# Replacements in a minibinder against an AAA family ATPase

The target is an AAA family ATPase from Actinomycetes, possibly a single domain of it.

Target sequence: MKIAFVGKGGSGKTTLSSLFVAYLADAGLPVLAIDADINQHLAVALGATEEEALAWPTLGDNMALIKDYLRGDNPRIPDAASMIKTTPPGRGSRLVRPFEDNPVFSTCFRQLGGVRLGVTGQFDEDDLGVKCYHSKVGAAELLLNHLVDVDGEYVVMDMTAGADAFASGLFTRFDVTFLVCEPTVRSVGSHTR

Starting binder sequence: MIRIYRMDPDEDLDPEEYEEAAERGEPDEDLEDDPDAEANERLRRLLELFRGSIRNPEYREYDIYIFIPPDDPDYPPIFVLRRKR

Backbone model:
């Protein structure tokens, strides 16, 4: 089952997603978690130290590895540069299971208690604009397009809210979406100046 | 509180519209006794896990709304968790 948590900064989204992931792990259920939030707080929320979180490998830094692995022997994808975030699997592509051993998971993911966790990478001032966020999330989207889960396997992705989550059709990759919202706009509108 | 909304097949809501529908508080339905939810084993299992997870006190800070689309693979269920003031 693929599950998305989506929300703006300050909504409490990562608190709720970490609690849900921890609940699954405490129940002994296999859970793969992906931190695709702009603030990259999921590892710490799941119990990593700040030092451990800073040292976590990132999907964004390993895009070439991910593309090359997933394209496999697909004759329609002659090289990794021919893959974009929306490229579907085809004949010769490598489909992956959430808990298999492969170069993508051994390089980009680490075990944190009962959770296999990957992170997209930090967004900083040098990565300004919506285009930079899309590029960092693209590795996770490409992986999700090739990821095959079976009953009893759980994939949880923590994402910053934005037009791209719905505009790119990314949310159609999930069996359920948790939309975490701040208090109502009406309250804010009452205090506008 | 958990409120359940069964979406019309012709509805196509953006995020702001889900938030507005949740504020109206309609329709109201309890999924625990819903035969259609039991017939969909994946949705039923998700709801069991979610019900267990929300026992954590942090969820008391949120109103919870569940939007169930009519068997459309392009529109999965949406759970809106709105933080209380």
């Amino acid at each position: 089952m693929k599950i998305a948590f989506v929300g703006k900064g300050g909504s409490g989204k990562t608190t709720l997603s970490s609690l849900f992931v921890a609940y699954l792990a405490d129940a002994g259920l296999p859970v793969l978690a992906i931190d695709a939030d702009i603030n990259q707080h999921l590892a710490v929320a799941l119990g990593a130290t700040e030092e451990e979180a800073l040292a976590w490998p990132t999907l964004g830094d390993n895009m070439a590895l991910i593309k090359d692995y997933l394209r496999g022997d697909n004759p329609r994808i002659p090289d990794a540069a021919s893959m974009i975030k929306t490229t579907p699997p085809g004949r010769g592509s490598r489909l992956v299971r959430p808990f298999e051993d492969n170069p993508v998971f051994s390089t980009c993911f680490r075990q944190l208690g009962g959770v296999r966790l990957g992170v997209t990478g930090q967004f900083d001032e040098d990565d300004l604009g919506v285009k930079c966020y899309h590029s960092k999330v693209g590795a996770a989207e490409l992986l999700l397009n090739h990821l095959v889960d079976v009953d009893g396997e759980y994939v949880v992705m923590d994402m910053t809210a934005g037009a791209d989550a719905f505009a790119s059709g990314l949310f159609t990759r999930f069996d359920v979406t948790f939309l975490v919202c701040e208090p109502t706009v009406r309250s804010v509108g009452s205090h506008t100046r | 509180m958990i409120r359940i909304y069964r979406m019309d097949p012709d509805e196509d809501l953006d995020p702001e519209e889900y938030e507005e529908a949740a504020e109206r508080g309609e329709p109201d339905e309890d999924l625990e006794d819903d035969p259609d939810a039991e017939a969909n084993e994946r949705l039923r299992r998700l709801l069991e896990l979610f019900r267990g997870s929300i026992r954590n006190p942090e969820y008391r800070e949120y109103d919870i709304y569940i939007f169930i689309p009519p068997d459309d693979p392009d529109y999965p269920p949406i759970f809106v968790l709105r933080r209380k003031r």

All structures and outcomes here are predictions from a structural model, plausible but untested by experiment.

## The binder's helices and paired strand

Binder Tyr59, in helix 4, lies against target Leu16 and Leu19 and hydrogen-bonds to the Leu16 backbone, while loop residue Asp74 makes no steady contact. Does Tyr59 to Leu with Asp74 to Glu impair binding?

Result: Yes, predicted binding is impaired, so the starting binder remains the best design so far. Leu59 meets target Thr15 and Leu19 but loses Leu16, and Glu74 stays free. The missing hydroxyl and ring may explain this, though neither replacement is isolated.

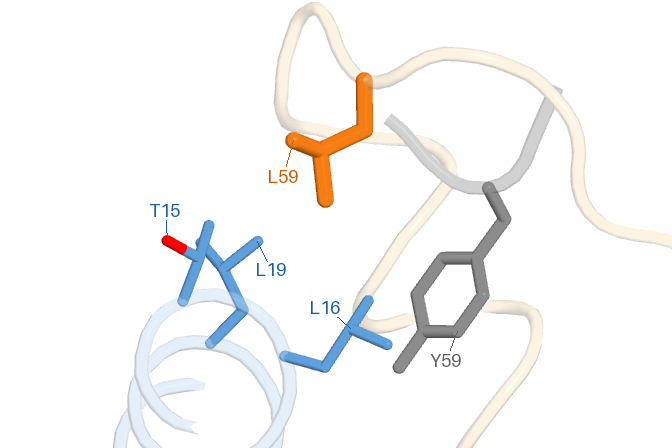
Tyr59 to Leu near target Thr15, Leu16 and Leu19, with the old side chain gray, the new one orange and target residues blue. Each close-up shows one of several predicted models, with close polar atoms joined by dashes; the discussion ignores those that don't recur across predictions.

Binder Gly52, in helix 3, just grazes target Tyr23. Is Gly52 to Ala harmful or helpful?

Result: Very harmful, the model suggests, and the variant is dropped. No reliable bound arrangement emerges. The helix may pass too close to Tyr23 to admit even a methyl group.

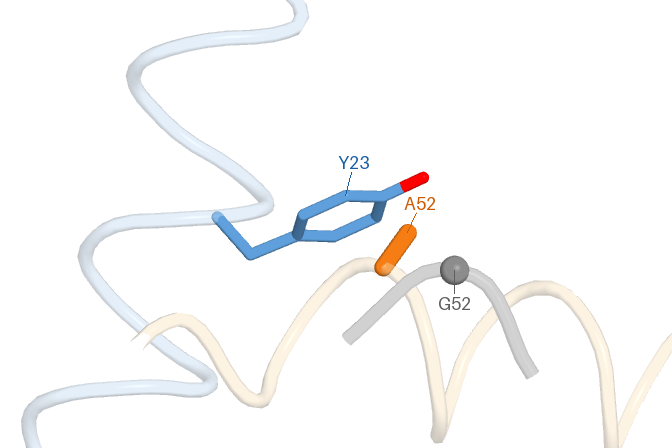
Gly52 to Ala beside target Tyr23.

Binder Leu46, in helix 3, rests on target Met1 and Val176, and Ile78, in strand 3, brushes Thr177 and Leu179. Say we make Leu46 to Ile and Ile78 to Ala. Gain, loss, or no real change?

Result: A large predicted loss, with no convincing complex. Isoleucine branches nearer the backbone and may fit poorly, while alanine removes hydrophobic bulk from the strand. Either could be responsible.

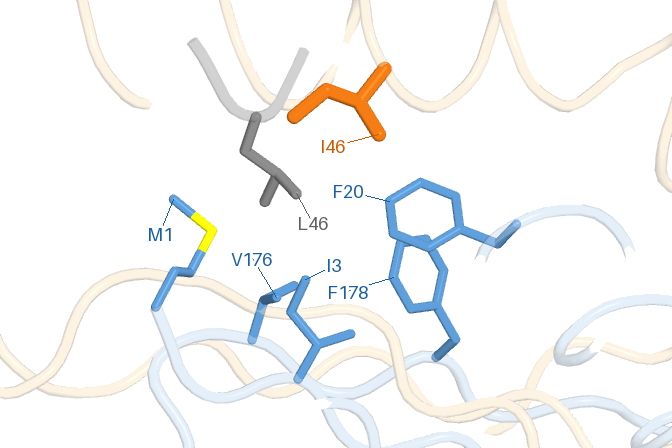
Leu46 to Ile among target Met1, Ile3, Phe20, Val176 and Phe178.

Binder Leu49, in helix 3, nestles against target Leu24, Leu29 and Tyr154. Would you call Leu49 to Ala a gain or a loss?

Result: Seemingly a large loss, as the model cannot place the binder with confidence. Alanine is probably too short to fill this hydrophobic patch.

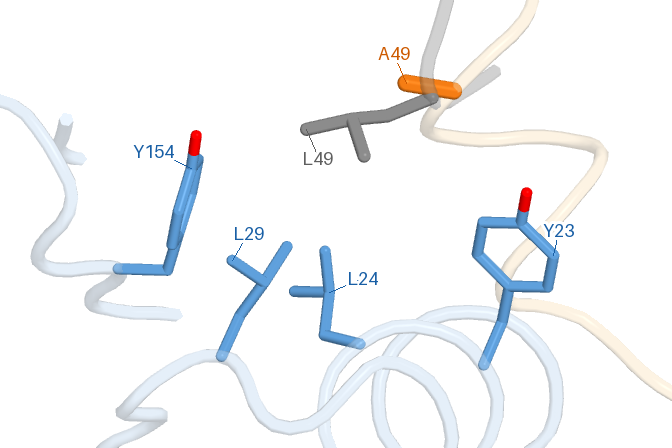
Leu49 to Ala near target Tyr23, Leu24, Leu29 and Tyr154.

Binder Phe79, in strand 3, covers target Val176 and Phe178 and pairs its backbone with Thr177 and Leu179. The binder's terminal Arg85 hydrogen-bonds to the target's Thr184 backbone. Does Phe79 to Gln with Arg85 to Lys impair binding?

Result: Yes, severely in the prediction, and no dependable complex forms. Lysine keeps the positive charge, so a polar amide in place of the aromatic ring is the likelier, though unproven, cause.

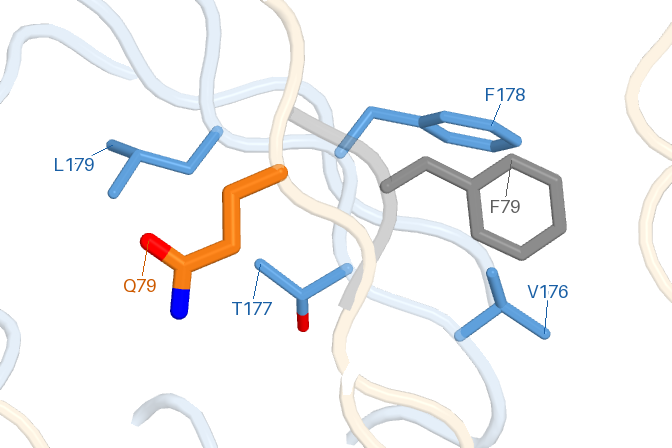
Phe79 to Gln beside target Val176, Thr177, Phe178 and Leu179.

Binder Leu49 contacts target Leu24, Leu29 and Tyr154, and Glu58, in helix 4, lies along Thr15 and Leu19. Is Leu49 to Asp with Glu58 to His harmful or helpful?

Result: Very harmful, by prediction, with the binder's position left uncertain. Burying a charge is costly, and the alanine variant already suggests that position 49 needs hydrophobic bulk. The part played by His58 is unknown.

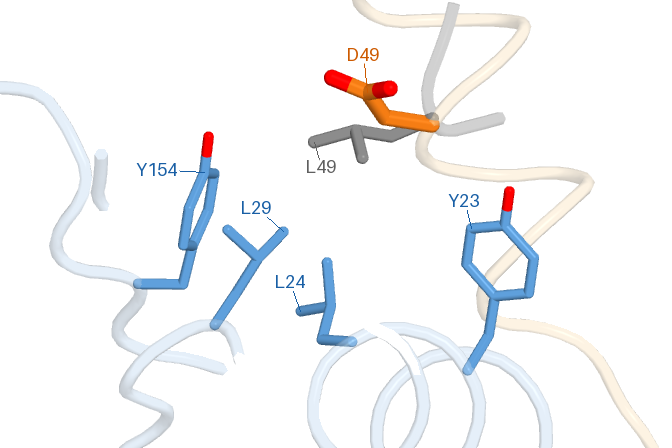
Leu49 to Asp near target Tyr23, Leu24, Leu29 and Tyr154.

## Helix 4 and the binder's loops

Say we change only binder Glu58 to Asn, shortening the side chain that touches target Thr15 and Leu19. Gain, loss, or no real change?

Result: No real change is predicted, and the starting binder stays. Asn58 keeps Leu19 but not Thr15, and binder Arg45 loses its hydrogen bond to target Tyr154. The charge at position 58 appears dispensable.

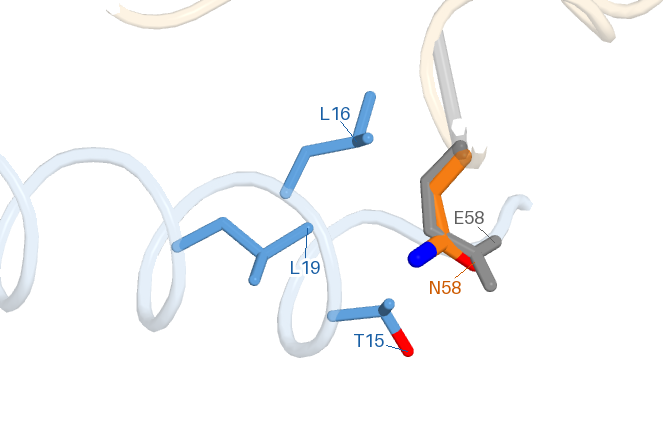
Glu58 to Asn near target Thr15, Leu16 and Leu19.

Binder Pro77, just before strand 3, makes a backbone hydrogen bond with target Thr177, and Val80 sits on Leu179. In your view, is Pro77 to Leu with Val80 to Ala a gain or a loss?

Result: A loss, in the model. Leu77 adds a backbone bond to target Asp175, but Ala80 hardly reaches Leu179, and binder Arg42 loses its salt bridge to Asp175. A looser loop or thinner packing could outweigh the added bond.

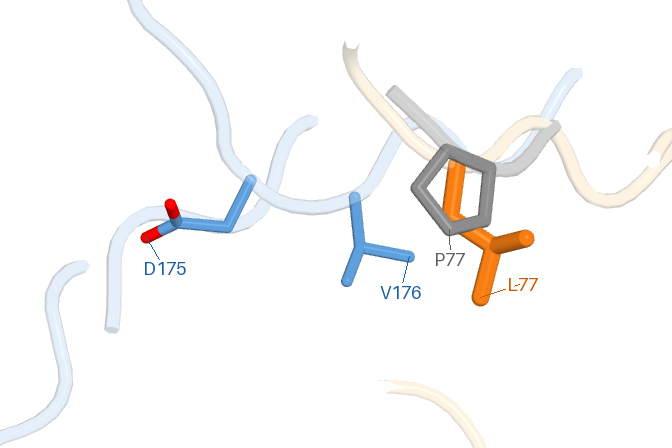
Pro77 to Leu beside target Asp175 and Val176.

Binder Asn56, in the loop between helices 3 and 4, leans on target Leu19. Does Asn56 to Asp impair binding?

Result: Yes, predicted binding is badly impaired, and no trustworthy arrangement is found. The two side chains have nearly the same shape, so the trouble is probably negative charge beside a hydrophobic residue, or the loss of an amide that supports the loop.

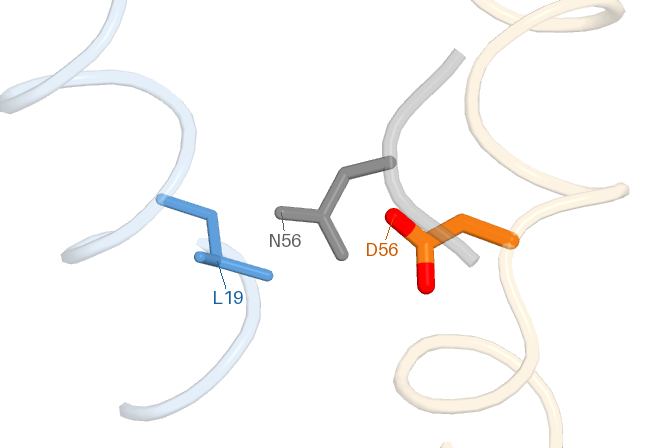
Asn56 to Asp beside target Leu19.

Binder Pro69 lies in a loop with no lasting target contact. Is Pro69 to Lys harmful or helpful?

Result: Helpful, apparently. Predicted binding improves, and this becomes the best design so far. Lys69 also stays clear of the target. Elsewhere, binder Tyr18 gains target Phe166 and Leu179, and binder Pro76 gains Thr172, while some contacts lapse, including binder Leu49 with target Leu29. Removing proline may let the loop settle differently, but the contacts give no direct explanation.

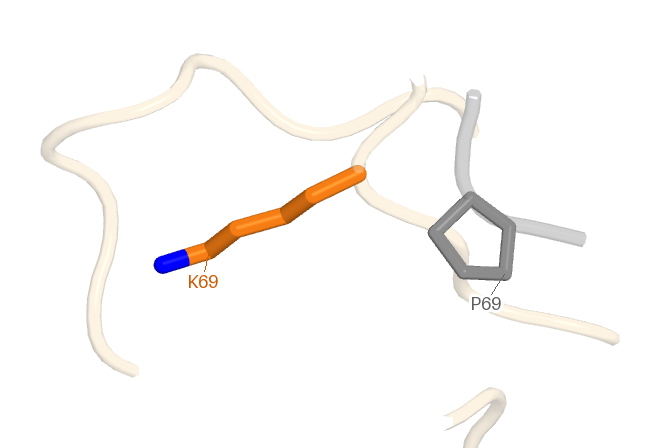
Pro69 to Lys, with no target residue near enough to draw.

## Strand 3, helix 3 and the interface margins

With Lys69 carried forward, binder Arg82 in strand 3 lies against target Cys181. Say we introduce Arg82 to Leu. Gain, loss, or no real change?

Result: No real change in computed binding, so the variant is set aside. Leu82 touches target Cys181, Glu182 and Pro183, but the binder shifts, and its Leu46 and Phe50 lose target Phe178 and Phe5 respectively. These changes may cancel out.

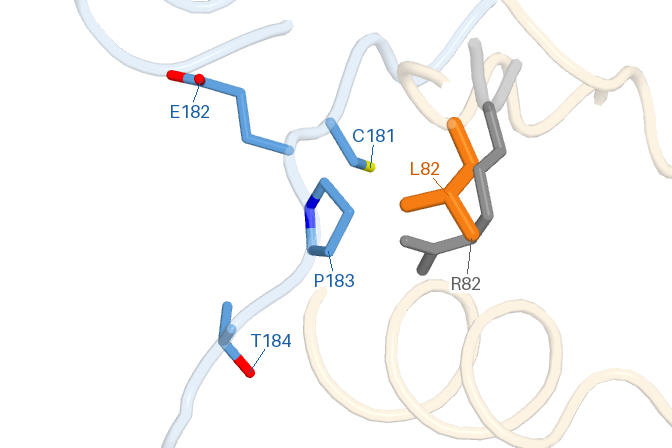
Arg82 to Leu near target Cys181, Glu182, Pro183 and Thr184.

Binder Asp14, in the loop before helix 1, has no steady partner on the target. Would you judge Asp14 to Thr a gain or a loss?

Result: Seemingly neither; the model finds a wash. Thr14 skims target Phe171, and binder Pro15 and Tyr18 trade Phe166 for Phe171. One aromatic partner may be about as useful as the other.

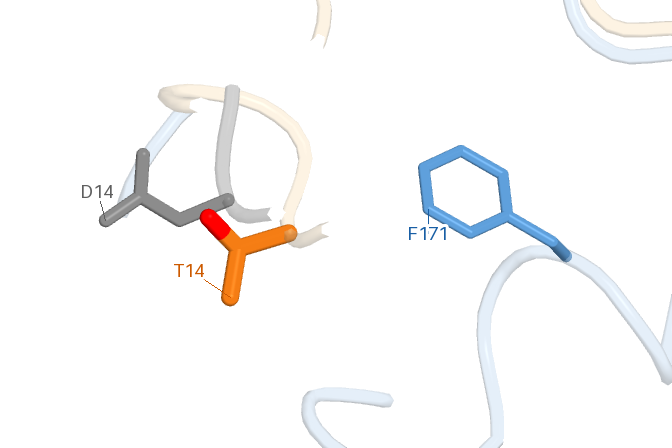
Asp14 to Thr near target Phe171.

Binder Phe50, in helix 3, meets target Phe5, Phe20 and Phe178, and Arg82 touches Cys181. Does Phe50 to Leu with Arg82 to Gln impair binding?

Result: Yes, binding is predicted to weaken. Leu50 retains only Phe178, Gln82 hydrogen-bonds to the target's Glu182 backbone, and binder Pro15 and Tyr18 leave target Leu179. Reduced hydrophobic contact may matter, but neither replacement can be blamed alone.

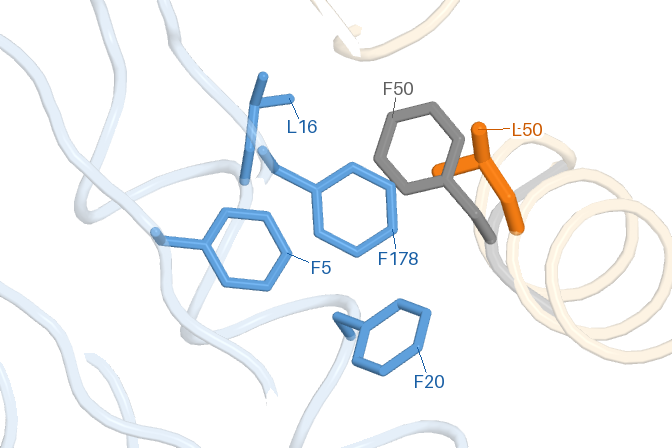
Phe50 to Leu among target Phe5, Leu16, Phe20 and Phe178.

In the best design so far, binder Arg42 in helix 3 only lightly touches target Met1 and Asp175. Is Arg42 to Leu harmful or helpful?

Result: Harmful, according to the model. Leu42 finds no steady contact, and binder Leu46 and Phe50 lose some aromatic packing. A positive charge near Asp175 probably helps even without a firm salt bridge.

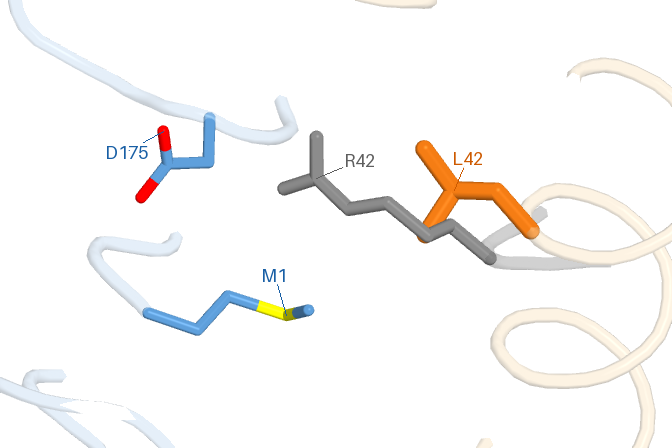
Arg42 to Leu near target Met1 and Asp175.

Binder Ile54, in helix 3, grazes target Leu16 and Leu19, and Arg82 rests on Cys181. Say we combine Ile54 to Arg with Arg82 to Leu. Gain, loss, or no real change?

Result: A predicted gain, and both replacements join Lys69 in the best design so far. Arg54 makes no steady contact, while Leu82 covers target Cys181 and Pro183. Binder Asn56 regains target Leu19, and binder Glu23 hydrogen-bonds to the target's Thr184 backbone. Since Leu82 alone is neutral, the gain seems to need Arg54, perhaps because a charged side chain suits an exposed position.

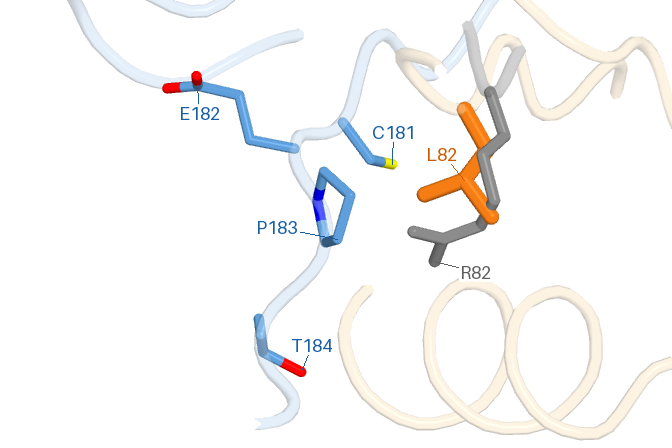
Arg82 to Leu beside target Cys181, Glu182, Pro183 and Thr184.

Neither binder Asp12, in a loop, nor Ala39, in helix 2, steadily contacts the target. Would you expect Asp12 to Asn with Ala39 to Ser to be a gain or a loss?

Result: Seemingly a loss in predicted binding, so the variant is dropped. Neither new residue engages the target, binder Ile78 loses target Phe171, and binder Tyr18 regains Phe166. The contacts explain little, though serine favors helices less than alanine does.

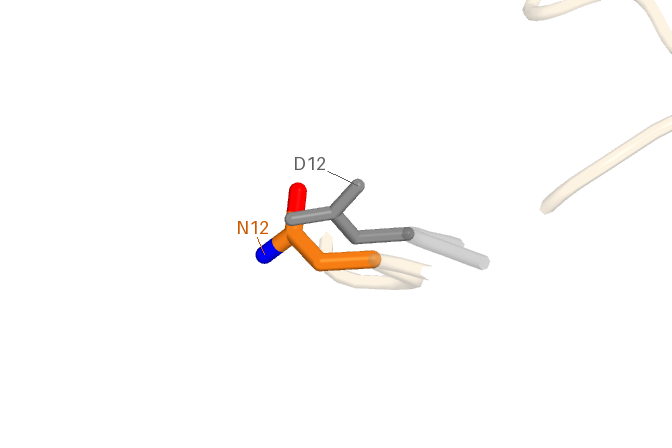
Asp12 to Asn, with no target residue in drawing range.

Binder Asp12 is free of the target, and Phe50 now lies against only target Phe178. Does Asp12 to Asn with Phe50 to Leu impair binding?

Result: No; predicted binding is left intact, and the best design so far is unchanged. Asn12 stays free, Leu50 brushes target Phe20 and Phe178, and binder Ser53 loses Phe20 and Tyr23. Leucine therefore seems tolerable at position 50 in this setting, and the earlier losses involving Leu50 or Asn12 may owe more to their companion replacements.

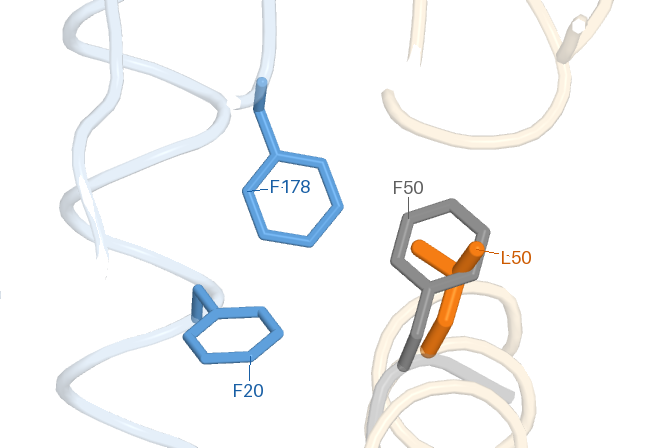
Phe50 to Leu near target Phe20 and Phe178.

## The whole interface

The best design overall carries Ile54 to Arg, Pro69 to Lys and Arg82 to Leu. It is predicted to bind far better than the starting binder, with a confidently modelled interface.

Final binder sequence: MIRIYRMDPDEDLDPEEYEEAAERGEPDEDLEDDPDAEANERLRRLLELFRGSRRNPEYREYDIYIFIKPDDPDYPPIFVLLRKR

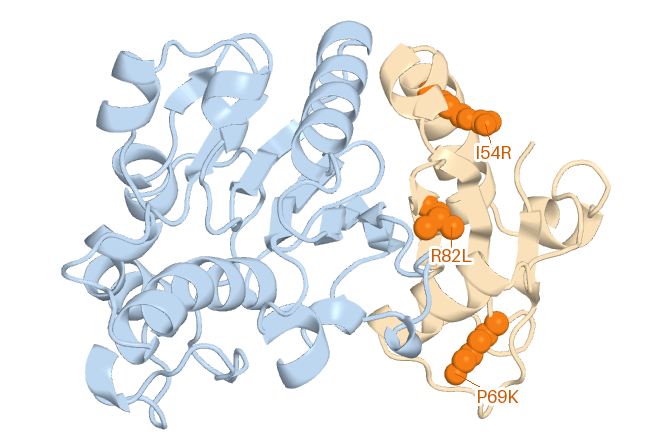
The final complex, with the target pale blue, the binder pale orange and side chains that differ from the start as orange spheres.

The predictions favor a binder strand that pairs with the target backbone from Thr177 to Cys181. Along it, they favor aromatic Phe79 over target Val176 and Phe178, with hydrophobic residues at binder positions 78, 80 and 81. Leu82 fits beside target Cys181 and Pro183, although it helps only together with Arg54.

In binder helix 3, the predictions favor Leu49 against target Leu24 and Tyr154, tiny Gly52 beside Tyr23, and positive Arg42 near Asp175. Leu46 is best retained, while position 50 appears to accept phenylalanine or leucine. Around target Leu16 and Leu19, they favor the binder's neutral Asn56 and aromatic Tyr59, with glutamate or asparagine at position 58. Away from direct contact, the binder's Lys69 and Arg54 are preferred, probably for indirect reasons.

The predictions argue against shrinking or charging binder position 49, enlarging 52, putting an acid at 56 or removing the charge at 42. On the less certain evidence of paired replacements, they also discourage a polar residue at 79 and trimming the hydrophobic side chains of the paired strand.